Interface mutations in a minibinder against CbiX

The starting design was a 63-residue minibinder that laid two helices against CbiX, a cobalamin biosynthesis protein from Tumebacillus.

Target sequence: MTTTGILLVAHGSIVPGAEADVEQLARFLRAATGIPTVEIGYLEYTEPSLQAAVKVCLAQGLTDLLVVPYFLTDGYLCKKALRIVREALGGTDLLLYETNPLGGAPELIEAMLEAVARAERV

Starting binder: MTKLEPLEFIYGVYMRQFGRLTARTEYAKKMGKPKEEIDSDAEMVVKAAILIENTAEMIKEAN

Computed backbone of the complex, before any changes:
């Protein structure tokens, strides 16, 4: 039996309110995928940490974890965040999948553009 | 509804990210973070600026 969860990985921010964008993406992903387990972890500045978020994921009875980096580039910090997630999952039987970095709100962008295009066809 | 509304939303996201990344880059320098971390943030500032410019052009073309 396959039970999939999503872990959104973000940097965190010294600016209050930045978390709202990541929380909105999590809500979008739950709705769009039907996957109820969508957790968020932050590399620095913002709670919960990546390690804490992985612990939450491990408590969910998942078989598969899809890691989605919310970074503009596949650069040093994105790679650092993914290394931390991999290390926190070390020694578990959880199957790990990683996407390319999303950057901004790419899934929301694509969905809105498709909705606009479809509105003309009905 | 037109393509303009999603483009303006995306423009806003990139403008906010640009501001947050700029502040975070300066904070990282002040706090003496490793050069690799500062450079990674600075790279993302440049990427955000490019995305803002490209999105602004798309908005102009959609009007």
């Amino acid at each position: 039996m396959t039970t999939t969860g999503i872990l959104l990985v973000a940097h965190g921010s010294i600016v209050p309110g930045a978390e709202a964008d990541v929380e909105q993406l999590a809500r979008f992903l739950r709705a769009a995928t039907g996957i109820p387990t969508v957790e968020i972890g932050y590399l620095e500045y913002t709670e919960p940490s990546l390690q804490a978020a992985v612990k939450v994921c491990l408590a969910q009875g998942l078989t598969d974890l899809l890691v989605v980096p919310y970074f503009l580039t596949d650069g040093y910090l994105c790679k650092k965040a993914l290394r931390i997630v991999r290390e926190a999952l070390g020694g578990t039987d959880l199957l790990l999948y990683e996407t390319n970095p999303l950057g901004g709100a790419p899934e929301l962008i694509e969905a809105m553009l498709e909705a606009v295009a479809r509105a003309e066809r009905v | 509804m037109t393509k303009l509304e999603p483009l303006e939303f995306i423009y806003g996201v990139y403008m906010r990210q640009f501001g947050r990344l700029t502040a975070r880059t300066e904070y990282a320098k002040k706090m003496g973070k490793p050069k690799e971390e500062i450079d990674s943030d600075a790279e993302m500032v440049v990427k955000a600026a490019i995305l803002i410019e490209n999105t602004a052009e798309m908005i102009k073309e959609a009007n």

The binder's first helix ran from a hydrophobic patch at target I109, M112 and L113, past D21, to the loops bearing H11 and Y45. Its second helix returned along target residues F71 to K80. All structures were computed, and each change in binding reflects a model's assessment of the interface rather than a measurement.

The first step combined L21→I, at a first-helix residue resting against target L72, with A48→F, at a second-helix residue that only grazed the same leucine. The variant came out far behind the starting design in the prediction and could not be placed reliably. The branched isoleucine or the bulky ring may have fitted poorly around target L72.

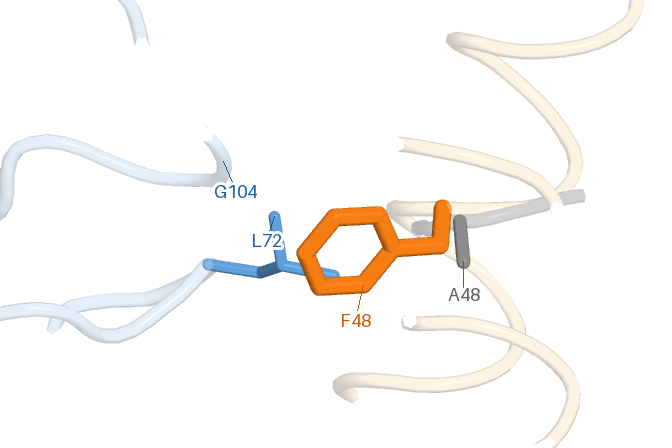
A48→F laid onto the earlier pose near target L72 and G104, with the old side chain gray, the new one orange and target residues blue. Throughout, dashed lines are the polar contacts of just the one model drawn; the description keeps to bonds found in a majority of the models.

Next came T2→V, in a loop with no stable target contact, and R24→S. Binder R24 lay against target H11 and Y45 and hydrogen-bonded to H11 and the backbone of G12. The pair was predicted to destabilize the complex greatly, leaving its arrangement uncertain. Serine was probably too short to reach the arginine's partners, although its effect was not isolated.

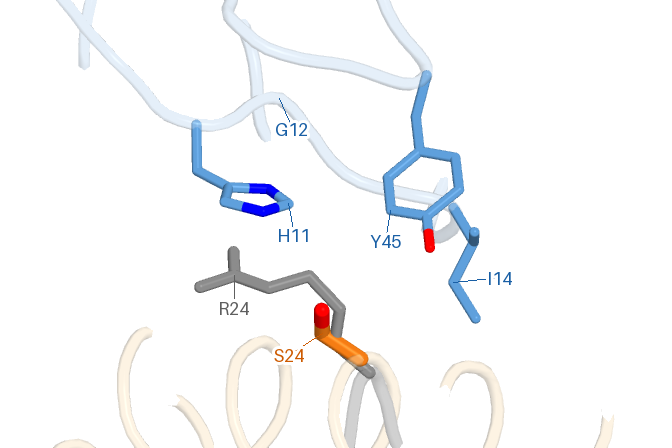
R24→S laid onto the earlier pose, with target H11, G12, I14 and Y45.

R24→L replaced the same arginine, this time alongside E37→V. In the second helix, E37 touched target Y76 and L77 and formed a salt bridge with K80, while sitting near the like-charged target E44. The result was a large predicted loss, with no dependable binding mode. Any relief of repulsion may have been outweighed by removing polar contacts from both helices.

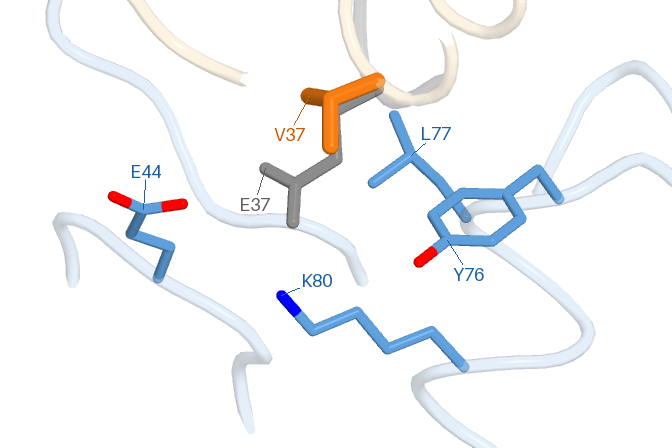
E37→V laid onto the earlier pose, with target E44, Y76, L77 and K80.

The single mutation K33→R altered a binder loop residue that formed a salt bridge with target E44. This variant was expected to be a much weaker binder, and its position on the target was unresolved. Since arginine retains the positive charge, the contacts offered no clear explanation.

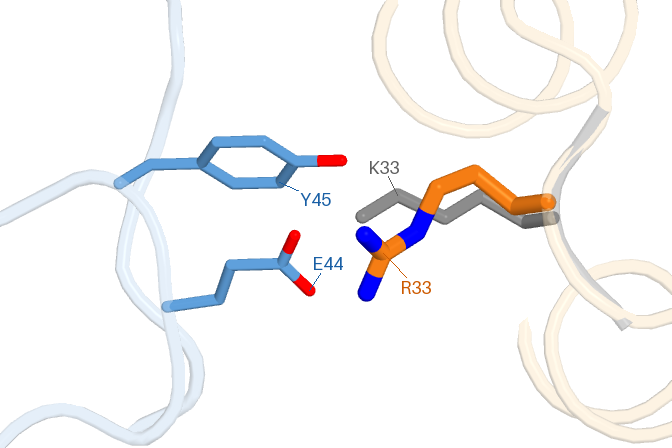
K33→R laid onto the earlier pose beside target E44 and Y45.

P6→I changed a proline early in the first helix that leaned on target L113. Predicted binding was essentially unchanged, and the starting design remained the running best. The isoleucine reached both L113 and V116 of the target, but binder Q17 lost its contact with target L72, and binder S40 its hydrogen bond to the target Y76 backbone. These shifts may have cancelled out.

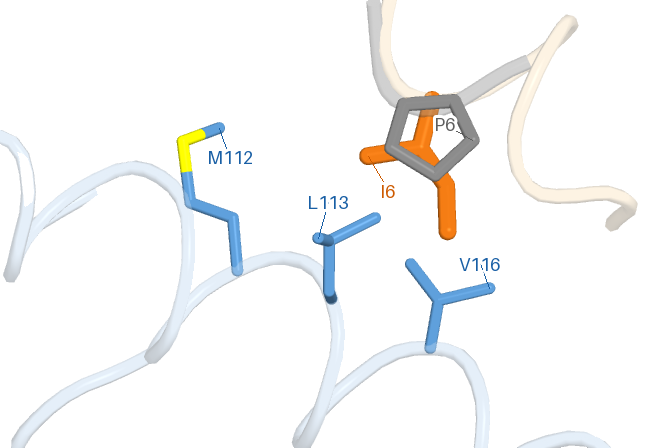
P6→I with target M112, L113 and V116.

The following step changed that proline through P6→F and added S40→V. In the second helix, S40 nestled against target Y76 and L77 and hydrogen-bonded to the backbone of both. Together the mutations were predicted to diminish binding sharply, and no trustworthy pose emerged. Valine lacks the hydroxyl that probably secured this contact, though the phenylalanine could also have interfered.

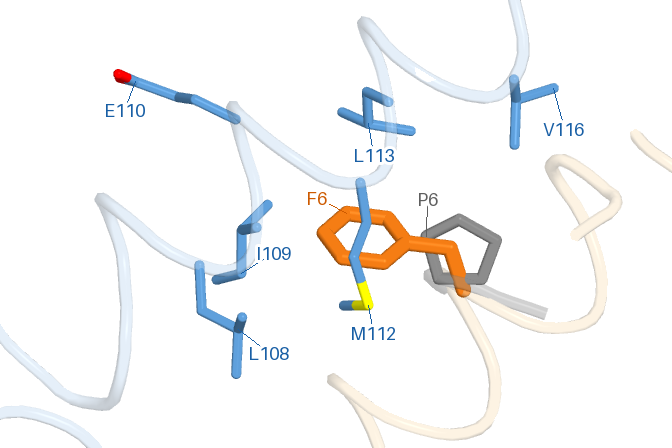
P6→F laid onto the earlier pose, with target residues including I109, M112, L113 and V116.

M44→T was tried alone, at a second-helix methionine that lay across target F71, L72 and T73. It fell far behind in the prediction, without a settled placement. A short, polar threonine presumably could not cover the largely hydrophobic surface that the long, flexible methionine had spanned.

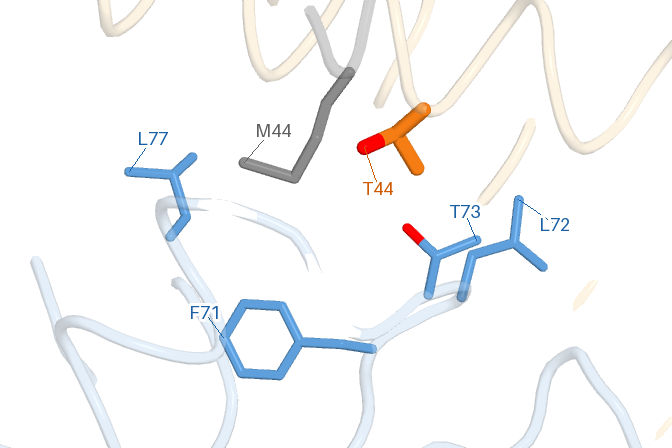
M44→T with target F71, L72, T73 and L77.

F9→L and K47→T altered one residue in each helix, the phenylalanine having touched target M112 and the lysine target T73. A large predicted loss followed, and the binder could not be positioned with confidence. Both side chains became smaller, so packing may have thinned at either site.

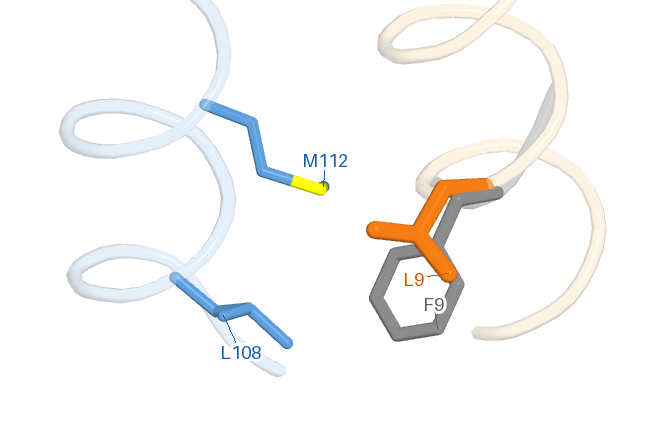
F9→L laid onto the earlier pose near target L108 and M112.

A23→L, at a first-helix position just brushing target I14, was paired with S40→W, at the serine bonded to the backbone of target Y76 and L77. The combination was predicted to destabilize the complex severely and gave no reliable structure. Tryptophan may have been too large for such a close approach, although a contribution from the leucine could not be excluded.

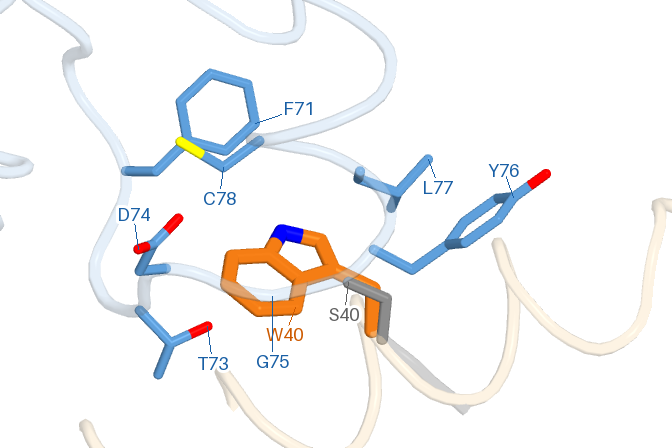
S40→W laid onto the earlier pose, with target residues including T73, G75, Y76 and L77.

P6→Q again replaced the proline beside target L113, now with N54→E at a second-helix position lacking any persistent target contact. The variant came out far ahead in the prediction and became the running best, so both mutations were carried forward. Neither new residue held a steady contact, which left the gain unexplained. Glutamine suits a helix better than proline, and glutamate changes the surface charge, but neither mutation could be credited alone.

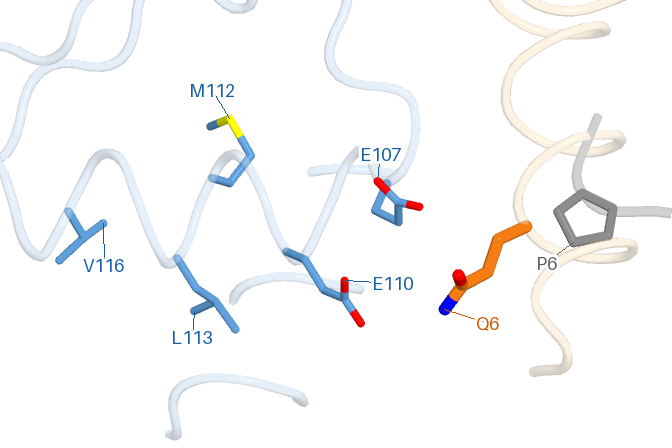
P6→Q with target E107, E110, M112, L113 and V116.

On this background, R20→I replaced a first-helix arginine that touched target V15 and A18 and formed a salt bridge with D21. The variant was expected to be a weaker binder and was set aside. Isoleucine kept only the contact with target A18. Binder M1 gained target F28, and binder F9 gained target L25 and I109, but binder Q17 lost its hydrogen bond to target Y70 and its contact with L72, and binder R24 its bond to target H11. The added packing apparently did not repay the lost polar interactions.

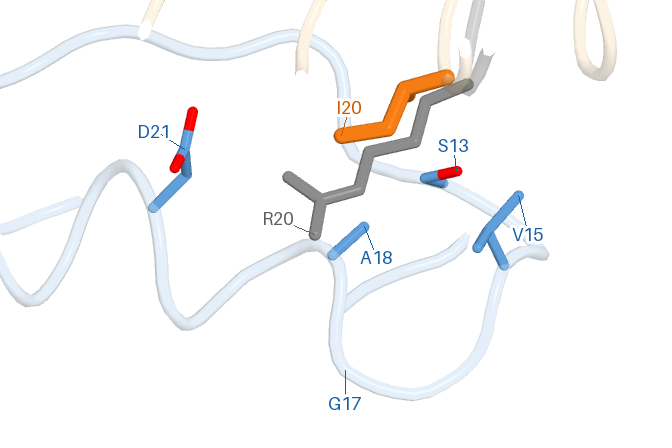
R20→I with target S13, V15, G17, A18 and D21.

R16→G and Y27→Q both lay in the first helix, where the arginine formed a salt bridge with target D21 and the tyrosine rested against target I14 and Y45. They were predicted to diminish binding greatly, and the pose became uncertain. The missing charge, the missing ring and glycine's tendency to loosen helices were all plausible causes.

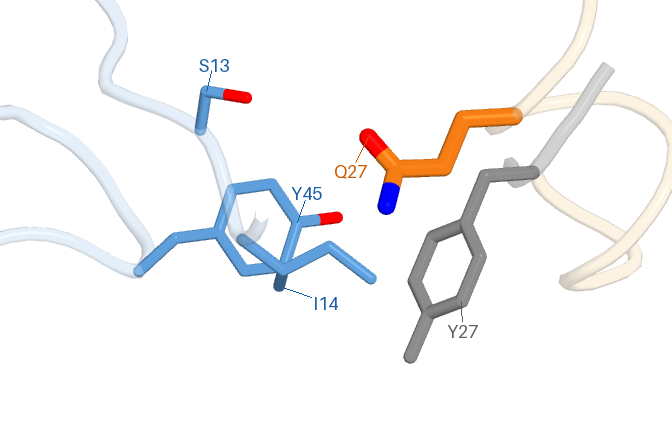
Y27→Q laid onto the earlier pose, with target S13, I14 and Y45.

Q17→V was then combined with M44→Q. Binder Q17 hydrogen-bonded to target Y70 and touched L72, while binder M44 covered target F71 to T73. This variant came out far behind the running best in the prediction. The valine only skimmed target Y70 and L72. The new glutamine touched target L72 and T73 and bonded to the L72 backbone, but missed F71, while binder I10 picked up target L113. Poorer packing at the centre of the interface probably outweighed the additions.

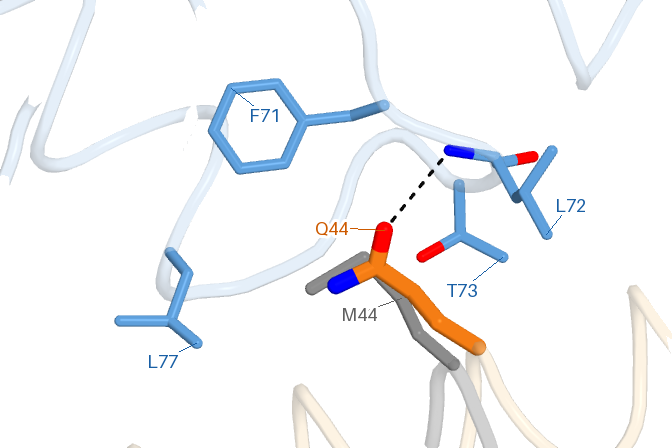
M44→Q with target F71, L72, T73 and L77.

Another step paired I10→S, at a first-helix residue then touching target L108, with R20→I, at the arginine that met target V15, A18 and D21. The pair was predicted to boost binding, and both mutations entered the running best. The serine hydrogen-bonded to the backbone of target P106 and L108, and the isoleucine touched target A18. Binder Q6 gained a bond to the target E110 backbone, and binder L7 and F9 reached target P106 and L25, respectively, although binder Q17 lost target L72. Because R20→I alone had been a predicted loss, the gain pointed to I10→S, whose small polar side chain probably suited the exposed target backbone.

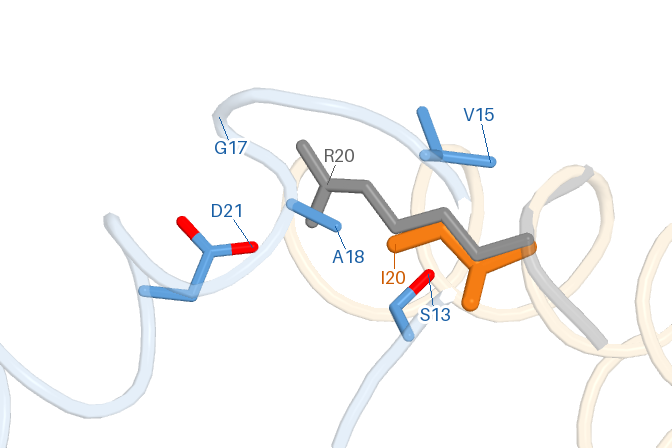
R20→I beside target residues including V15, A18 and D21.

K47→R changed a second-helix lysine that by then lay along target L72 and T73. It brought a predicted gain and was kept in the running best. Arginine retained both contacts and added hydrogen bonds to the backbone of target G103 and G104. Binder L7 and L51 gained target E107 and G103, respectively, while binder Q6 lost its bond to target E110. The longer reach and multiple hydrogen-bond donors of arginine likely let it bridge two target loops.

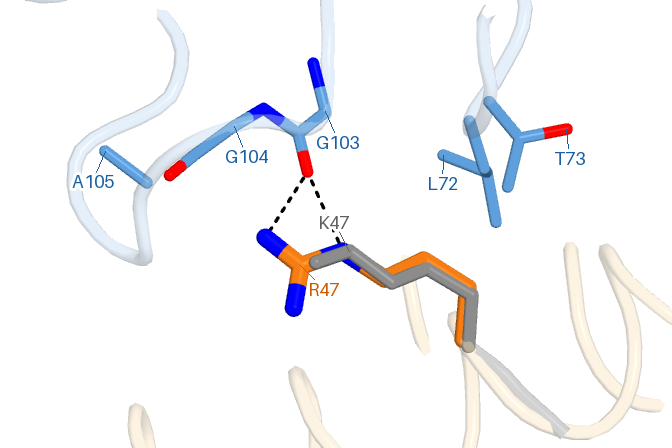
K47→R with target L72, T73, G103, G104 and A105.

V13→H, at a first-helix valine against target D21 and L108, was tried with S40→Y. Binder S40 still touched target Y76 and L77 and bonded to the L77 backbone. The variant was expected to be a far weaker binder and had no dependable placement. Either larger side chain could have crowded the interface, and the serine's hydrogen bond was probably forfeited.

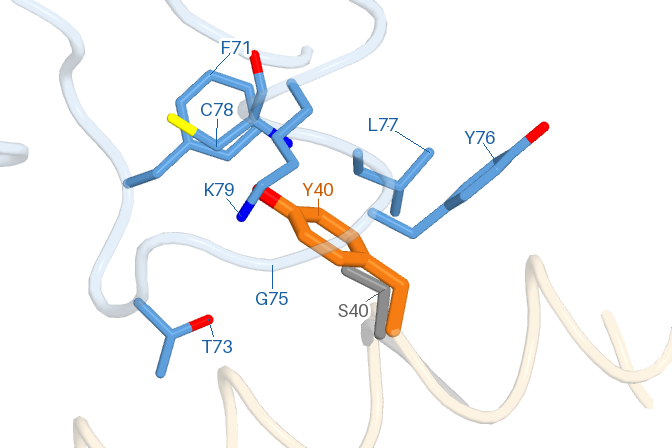
S40→Y laid onto the earlier pose, with target residues including F71, T73, Y76 and L77.

The best design overall carried P6→Q, I10→S, R20→I, K47→R and N54→E. It came out far ahead of the start in the prediction, with a confidently modelled interface.

Final binder: MTKLEQLEFSYGVYMRQFGILTARTEYAKKMGKPKEEIDSDAEMVVRAAILIEETAEMIKEAN

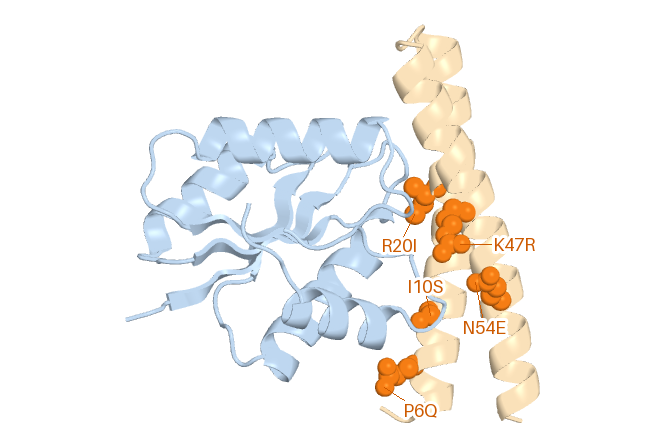
The final complex, with the target pale blue, the binder pale orange and side chains that differ from the start as orange spheres.

Against this target, the predictions favored polar side chains able to reach loop backbone: serine at binder position 10 for target P106 and L108, and arginine at 47 for target G103 and G104. They favored the long, hydrophobic methionine at 44 over target F71 to T73, and lysine rather than arginine at 33 opposite target E44. Binder Q6 and E54 were favored as a pair, for unclear reasons, whereas binder I20 was accepted only alongside S10.

Evidence from paired mutations, and therefore less certain, supported keeping the binder's aromatic F9 and Y27, its aliphatic V13 and L21, its charged R16, R24 and E37, its Q17 against target Y70, and its small S40 against target Y76 and L77. The predictions disfavored variants with bulky or nonpolar replacements at binder position 40, polar ones at 44 or shorter ones at 24, and extra hydrophobic contact at position 6 offered no predicted advantage.